# Fitting a helical minibinder to a Vibrio chalcone isomerase domain-containing protein

This site on a Vibrio chalcone isomerase domain-containing protein posed a problem of mixed chemistry. Methionine, leucine, isoleucine and phenylalanine side chains on its strands and a loop lay near charged and polar ones, so a binder had to cover a greasy surface without stranding the charges beside it.

Target sequence: MDMNKLMVIACLVWISSAANATQPSSNEWRGWATVGEAQLSMLFFDIYQSELLSPSGSYSVEQDVTPHPLALSITYQRDISQKQLLDATVDQWQKLGFNGTDTVLWADTLSTIFPDIEEGHNITYVTNGQQGQFFHADQASSSKLIGVIEDEAFNDAFLSIWLSPNTDYPKLRQGLIGNNR

Starting binder, 93 residues: SREERKEEFRELLERLKKVIAEILKLSNGDIDKIFDDTESAADLAFFQIFILDEIEAAIDSEDDDEVDEYYDKYYDDMKEYGEFLEKKLKAAQ

Predicted complex (target, then binder):
């Protein structure tokens, strides 16, 4: 074994490490325009403020309820556990009529992504229609990538919780898509 | 007293758990049959998922000031909500 073989191995290891680092989080959604904003309150509780963003700030349902690319940014107004986030998400998917096998798989995926949320923290979901990224921000600090979604069906199902015409939250939807400005 | 407030909350929590369980049983998974609007059904799901555990945690808190603050903020509204749910349950039976 000579020095040339060791250099090749070290370069391959470095290239592999750099290749893993080439899947960095994208922050370009921070420069996107606001489509709309909405407050979610349930009964006598304030839950979160939300914002829908797109590159142009426009939203159209002509071809797709979830037109891409989009970012949905949610700043929570109370502590929410991971279990509560997952249970609420699954409940909404069931109400929208998504297949139970799919929602179980999607919930399992989210169990590896969602944190416990403290009041003031943010979760942002960004998608180009094929892939999605979850970001988490504690307080006013910068966002951190916490998960990547490679499932196009998940992307549409997740955003449909807020954007479907059949959403449980029609007032929230109207604000998010820019109709209550 | 604080012990009376905790006891009132325990009684309210059990009342809420009971009426919610009966509504879910009667609906047989279709809660929209009990409520005449989507907002009320979503409110119940929210309350069940988030608030029942929060009430129980508040009752069990060793910080009596925390219990008193939670009671002063929410008890009357939760009692009113329980009465609303009991009316919906009765109407559906």
């Amino acid at each position: 074994m000579d020095m040339n073989k060791l250099m090749v191995i070290a370069c391959l290891v470095w290239i592999s490490s750099a290749a893993n680092a080439t899947q960095p989080s994208s922050n370009e959604w921070r420069g996107w325009a606001t489509v709309g904003e909405a407050q979610l309150s349930m009964l006598f509780f304030d839950i979160y403020q939300s914002e829908l963003l797109s590159p142009s700030g426009s939203y159209s349902v002509e071809q797709d309820v979830t037109p891409h690319p989009l970012a949905l940014s949610i700043t929570y107004q109370r502590d929410i556990s991971q279990k509560q986030l997952l249970d609420a998400t699954v409940d909404q998917w069931q109400k929208l009529g998504f297949n139970g096998t799919d929602t179980v798989l999607w919930a399992d995926t989210l169990s590896t992504i969602f944190p416990d949320i403290e009041e003031g923290h943010n979760i942002t979901y960004v998608t180009n229609g094929q892939q999605g990224q979850f970001f988490h921000a504690d307080q006013a600090s910068s966002s951190k990538l916490i998960g990547v979604i490679e499932d196009e069906a998940f992307n549409d199902a997740f955003l449909s919780i807020w954007l479907s015409p059949n959403t449980d939250y029609p007032k929230l939807r109207q604000g998010l898509i820019g109709n209550n400005r | 007293s604080r012990e009376e407030r905790k006891e009132e909350f325990r009684e309210l929590l059990e009342r809420l758990k009971k009426v919610i369980a009966e509504i879910l049983k009667l609906s047989n998974g279709d809660i929209d049959k009990i409520f005449d609007d989507t907002e009320s059904a979503a409110d119940l799901a929210f309350f069940q998922i988030f608030i029942l555990d929060e009430i129980e945690a508040a009752i069990d808190s060793e910080d009596d000031d925390e219990v008193d603050e939670y009671y002063d903020k929410y008890y009357d509204d939760m009692k009113e909500y329980g009465e609303f749910l009991e009316k919906k349950l009765k109407a559906a039976q």

All structures here were predicted, and the binding outcomes were computed from them rather than measured.

The starting binder docked mainly through helices 3 and 4. Each mutant was built on the best design so far, its parent.

## A45R and F50V

Relative to the starting design, A45R and F50V made the predicted interaction much stronger. On binder helix 3, A45 had no steady contact, whereas R45 reached a salt bridge with target D168 and lay against target K95, despite their like charges. Binder V50 kept the backbone hydrogen bond and packing with target Q84, but gave up the phenylalanine's contacts with target I80 and A88. The new ion pair was a plausible source of the gain, though neither mutation was tested alone. Both were carried forward.

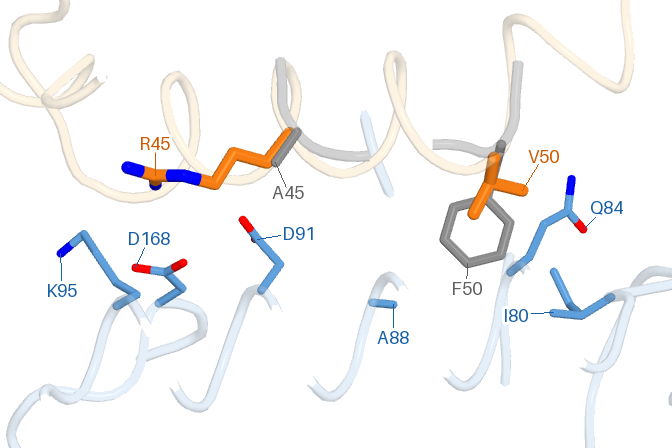
A45R and F50V near target Q84, K95 and D168, with old side chains gray, new ones orange and target residues blue. Here and below, any dashes link polar atoms that lie close in one sampled model; the discussion ignores those that don't recur across predictions.

## D32L and D43F

With D32L and D43F, the binder was predicted to bind far less tightly, and the model found no convincing way to dock it. In the parent, D32 on helix 2 had paired with target K95, and D43 on helix 3 had rested on target L43. Leucine could not keep that salt bridge, but either mutation might have been responsible. The parent stayed.

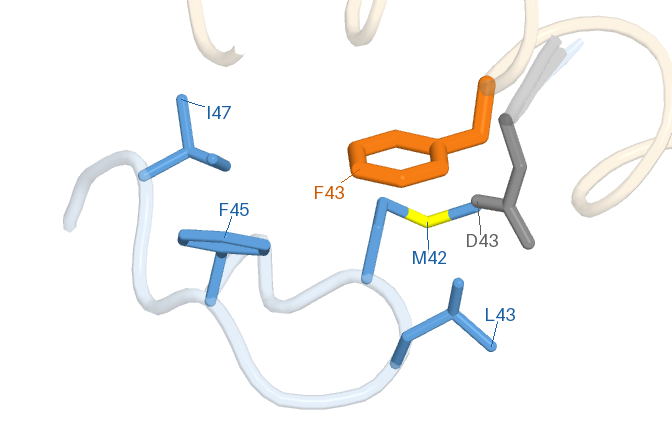
D43F beside target M42, L43, F45 and I47.

## E39D and D77E

Against the parent, E39D and D77E were predicted to give a poorer binder. Shortening binder E39 removed only a glancing touch on target K171, and E77 on helix 4 lay against target F44 as the aspartate had. The contacts did not explain the decline, and neither mutation was kept.

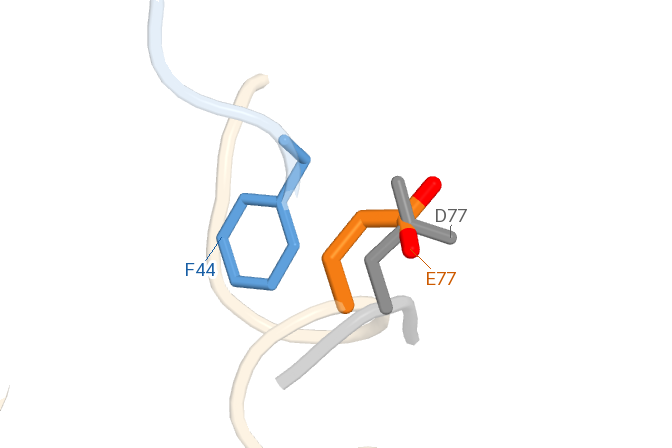
D77E beside target F44.

## S40H and M78L

S40H and M78L were expected to make the binder tighter than its parent. Neither serine nor histidine at binder position 40 held a steady contact. On helix 4, L78 covered target F44 and F45 as methionine had, and its less flexible side chain may have suited those rings better. Along helix 3, binder R45 gained packing on target D91, I49 and D53 engaged target Q84, and F47 left target F45, suggesting a small resettling of the interface. This mutant became the parent.

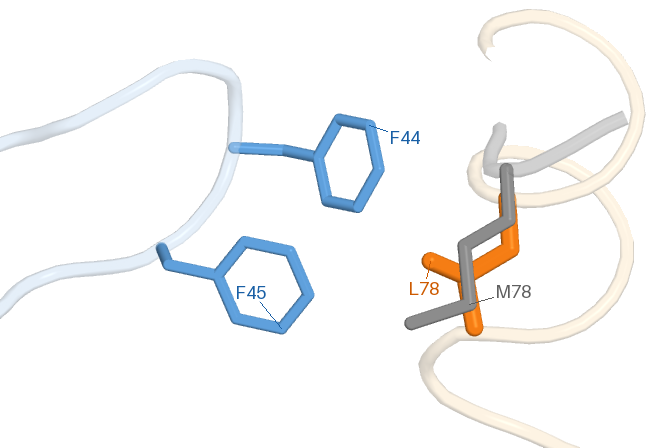
M78L beside target F44 and F45.

## R45S and D77H

R45S and D77H made the predicted interaction much weaker than the parent's. Binder R45 had formed salt bridges with target D91 and D168, while serine offered only a hydrogen bond to target K95. The links from binder D32 to target K95 and binder D53 to target Q84 also disappeared. Since H77 still lay on target F44, losing the arginine seemed the likelier cause. The parent was retained.

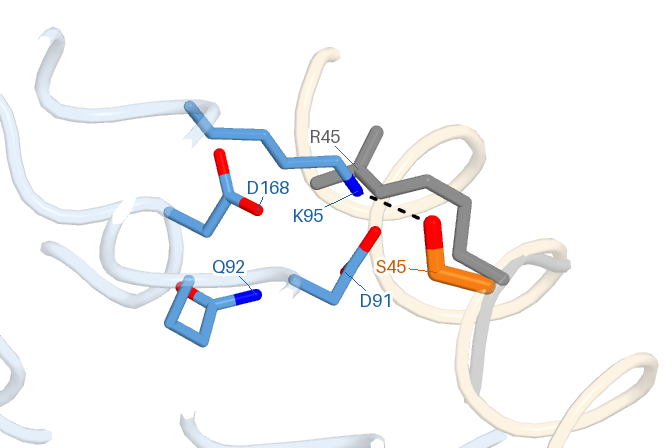
R45S near target D91, Q92, K95 and D168.

## D43F and L52K

With D43F and L52K, the binder was predicted to bind more tightly. Binder D43 had touched target M42 in this parent, and phenylalanine spread across target M42, L43 and F45, replacing a charge with a ring suited to that nonpolar patch. Binder position 52 had no steady contact before or after. Binder I49 gained a backbone hydrogen bond to target Q84, while F47 left target L43 and D32 lost target K95.

Both mutations were carried forward. The earlier failure with D43F therefore probably reflected D32L or the different parent, and the D32 salt bridge itself looked dispensable here.

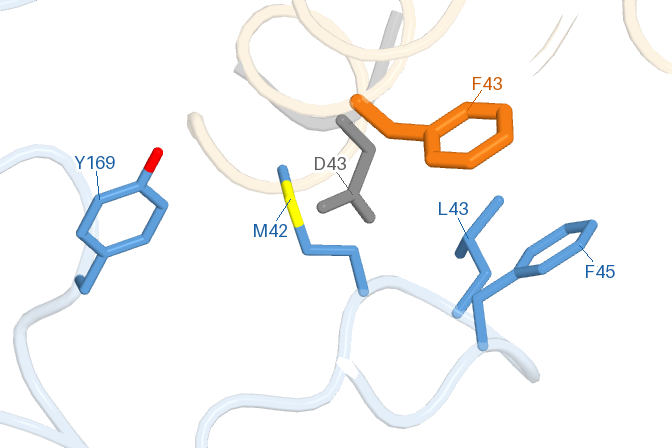
D43F near target M42, L43, F45 and Y169.

## E69D and D77G

E69D and D77G were predicted to leave binding about unchanged. On helix 4, position 69 had no steady contact with either acid, and G77 only grazed target F44, which the aspartate had leaned on. That side-chain contact apparently contributed little. The parent stayed.

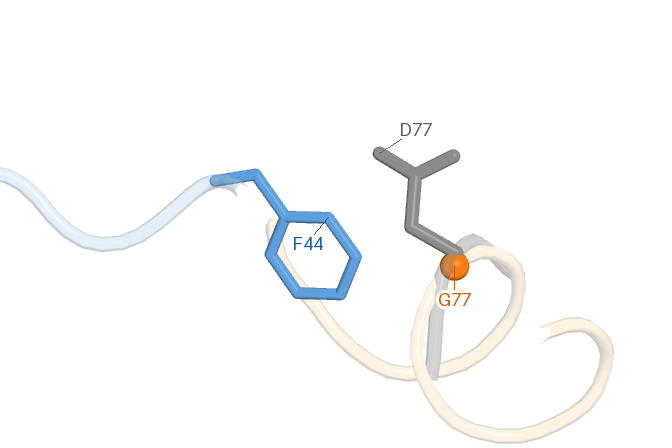
D77G beside target F44.

## F46P and V50S

F46P and V50S made the modelled binding far looser, and no reliable docked structure emerged. Binder F46 had sat on target M42 and I47, and V50 on target Q84. Proline removed the ring and a backbone hydrogen-bond donor within helix 3, while serine removed nonpolar bulk, so both packing and helix stability may have suffered. Both were discarded.

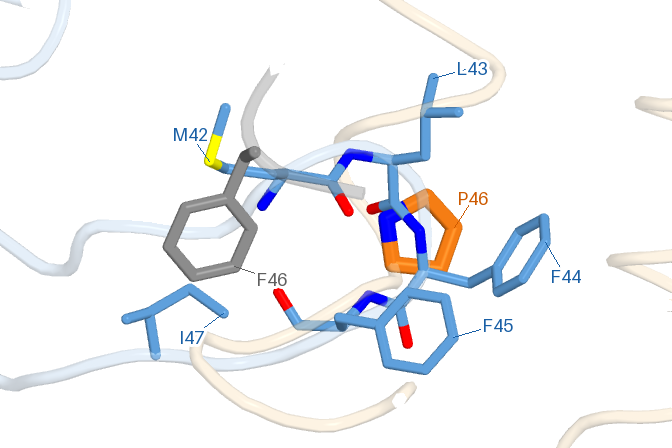
F46P, overlaid on the parent's pose, near target M42, L43, F44, F45 and I47.

## R45Y and I51L

Relative to the parent, R45Y and I51L made the modelled interaction much weaker. Binder Y45 merely brushed target K95 and had no charge to offer target D91 or D168. Binder L51 kept the isoleucine's contact with target F45, but I49 lost its links to target Q84 and D87. As with serine, the result pointed to a need for positive charge at binder position 45. The parent stood.

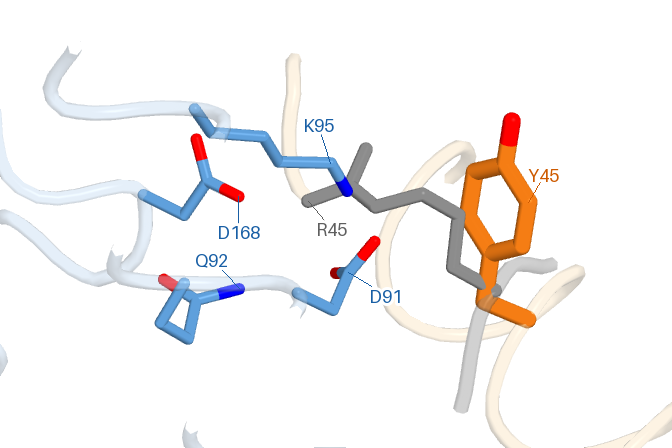
R45Y near target D91, Q92, K95 and D168.

## F43E and L78M

With F43E and L78M, the binder was expected to bind far less tightly. Binder E43 still touched target M42 and L43 but lost target F45, and it returned an acid to the nonpolar patch. Binder M78 held neither target F44 nor F45, although methionine had reached both in an earlier parent. The mutant reversed the chemistry of two accepted mutations at once, so their shares of the loss could not be separated. It was dropped.

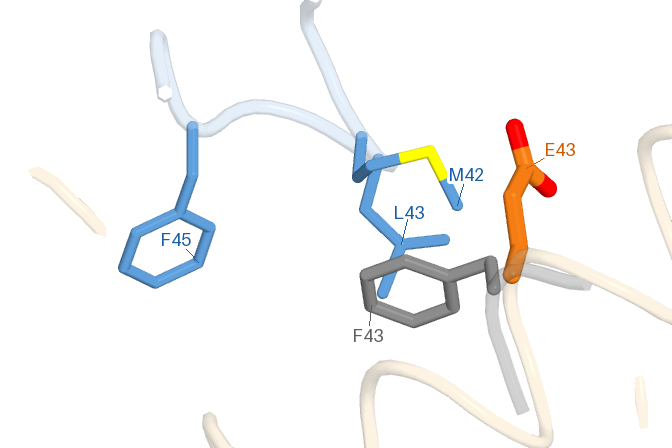
F43E beside target M42, L43 and F45.

## F46Y and E54D

Against the parent, F46Y and E54D were predicted to give a much poorer binder. Binder Y46 kept the contacts with target M42 and I47, though it brought a hydroxyl into greasy surroundings. Further along helix 3, D54 hydrogen-bonded to target Q84 in place of the glutamate's salt bridge to target R78, perhaps because it was too short to reach. Binder Y74 also left target F44. Neither mutation was kept.

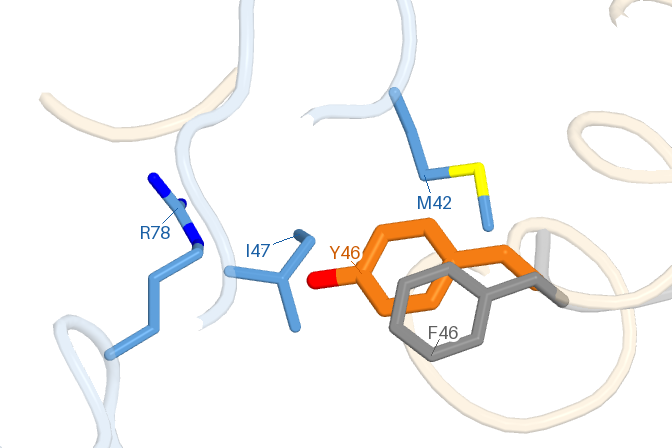
F46Y with target M42, I47 and R78.

## A42E and L78P

A42E and L78P made the computed binding much looser, leaving the binder's position on the target uncertain. Binder A42 had nestled against target D168, where glutamate would bring bulk and a repelling charge. Proline probably disturbed helix 4 where L78 had covered target F44 and F45. Either could have sufficed, and the parent remained.

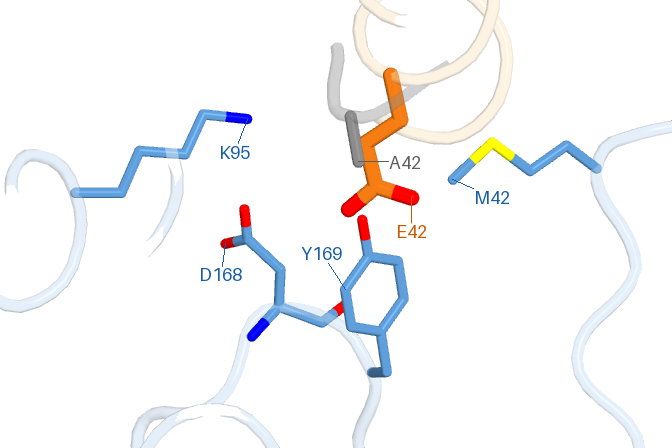
A42E near target M42, K95, D168 and Y169.

## E39Q and Y81R

E39Q and Y81R made the predicted interaction much weaker. Binder position 39 stayed marginal, with glutamine just grazing target L43. On helix 4, R81 still touched target L43, but a flexible, charged side chain was plausibly a worse cover for leucine than the tyrosine ring. Binder A42, F43 and R45 also lost packing on target D168, M42 and D91, respectively. The mutant was set aside.

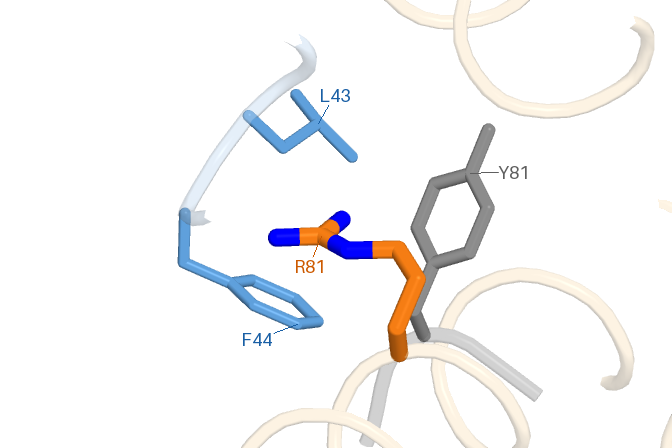
Y81R beside target L43 and F44.

## I51E and D77I

With I51E and D77I, the binder was predicted to bind far less tightly, and no trustworthy complex was obtained. Binder I51 had rested on target F45, and D77 on target F44. Pressing a carboxylate against the F45 ring seemed the likelier problem, although D77I could not be cleared. The parent was kept.

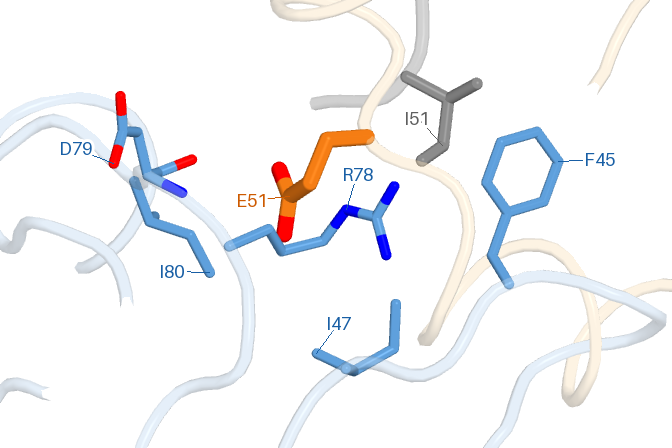
I51E, overlaid on the parent's pose, near target F45, I47, R78, D79 and I80.

## F46W and Y74M

F46W and Y74M were predicted to leave a much poorer binder than the parent. Binder W46 retained target M42 and I47, reached target I80 and hydrogen-bonded to target Y169. Yet binder A42 and R45 lost packing on target D168 and D91, as though the larger ring had displaced helix 3. On helix 4, M74 kept target F44 and F45 but lacked the tyrosine's hydrogen bond to target R78. The added contacts brought no net benefit, and both mutations were dropped.

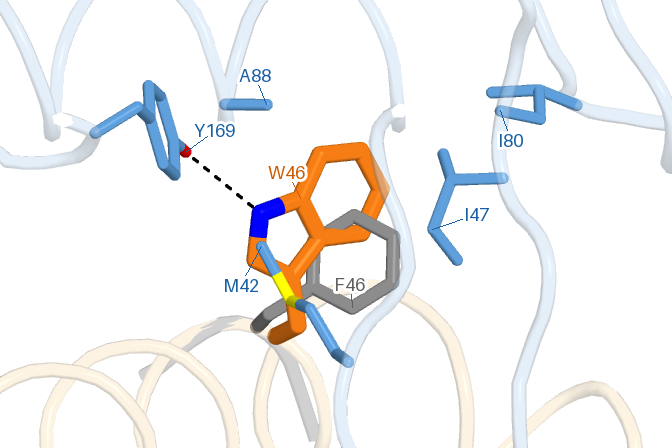
F46W among target M42, I47, I80, A88 and Y169.

## What the target asked of a binder

The best design was the D43F and L52K mutant, which also carried A45R, F50V, S40H and M78L. It was predicted to bind far better than the starting design, with a confidently modelled interface.

Final sequence: SREERKEEFRELLERLKKVIAEILKLSNGDIDKIFDDTEHAAFLRFFQIVIKDEIEAAIDSEDDDEVDEYYDKYYDDLKEYGEFLEKKLKAAQ

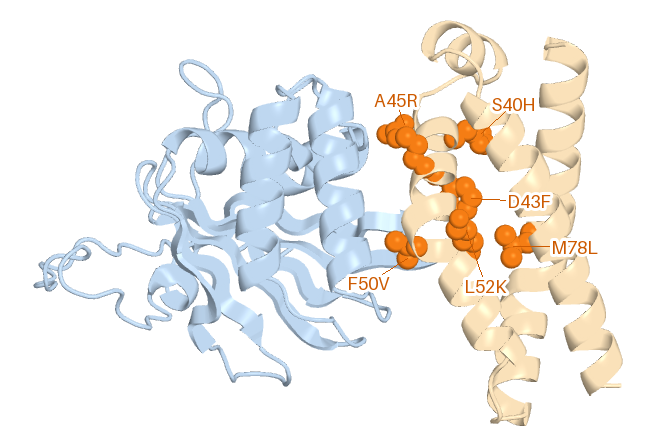
The final complex, with the target pale blue, the binder pale orange and side chains that differ from the start as orange spheres.

The predictions favored nonpolar cover for target M42, L43, F44, F45 and I47, supplied by binder F43, F46 and I51 on helix 3 and Y74, L78 and Y81 on helix 4. Around that patch they favored long charged side chains, with binder R45 reaching target D91 and D168, and binder E54 reaching target R78. A small binder A42 fitted against target D168, while binder I49 and V50 lay along the target helix at Q84. Binder position 77 could do without a side chain.

Because mutations came in pairs, these preferences remained inferences. The predictions argued against proline in either contact helix, new charges on the greasy patch, a larger ring at binder position 46, and neutral or shorter replacements for binder R45 and E54.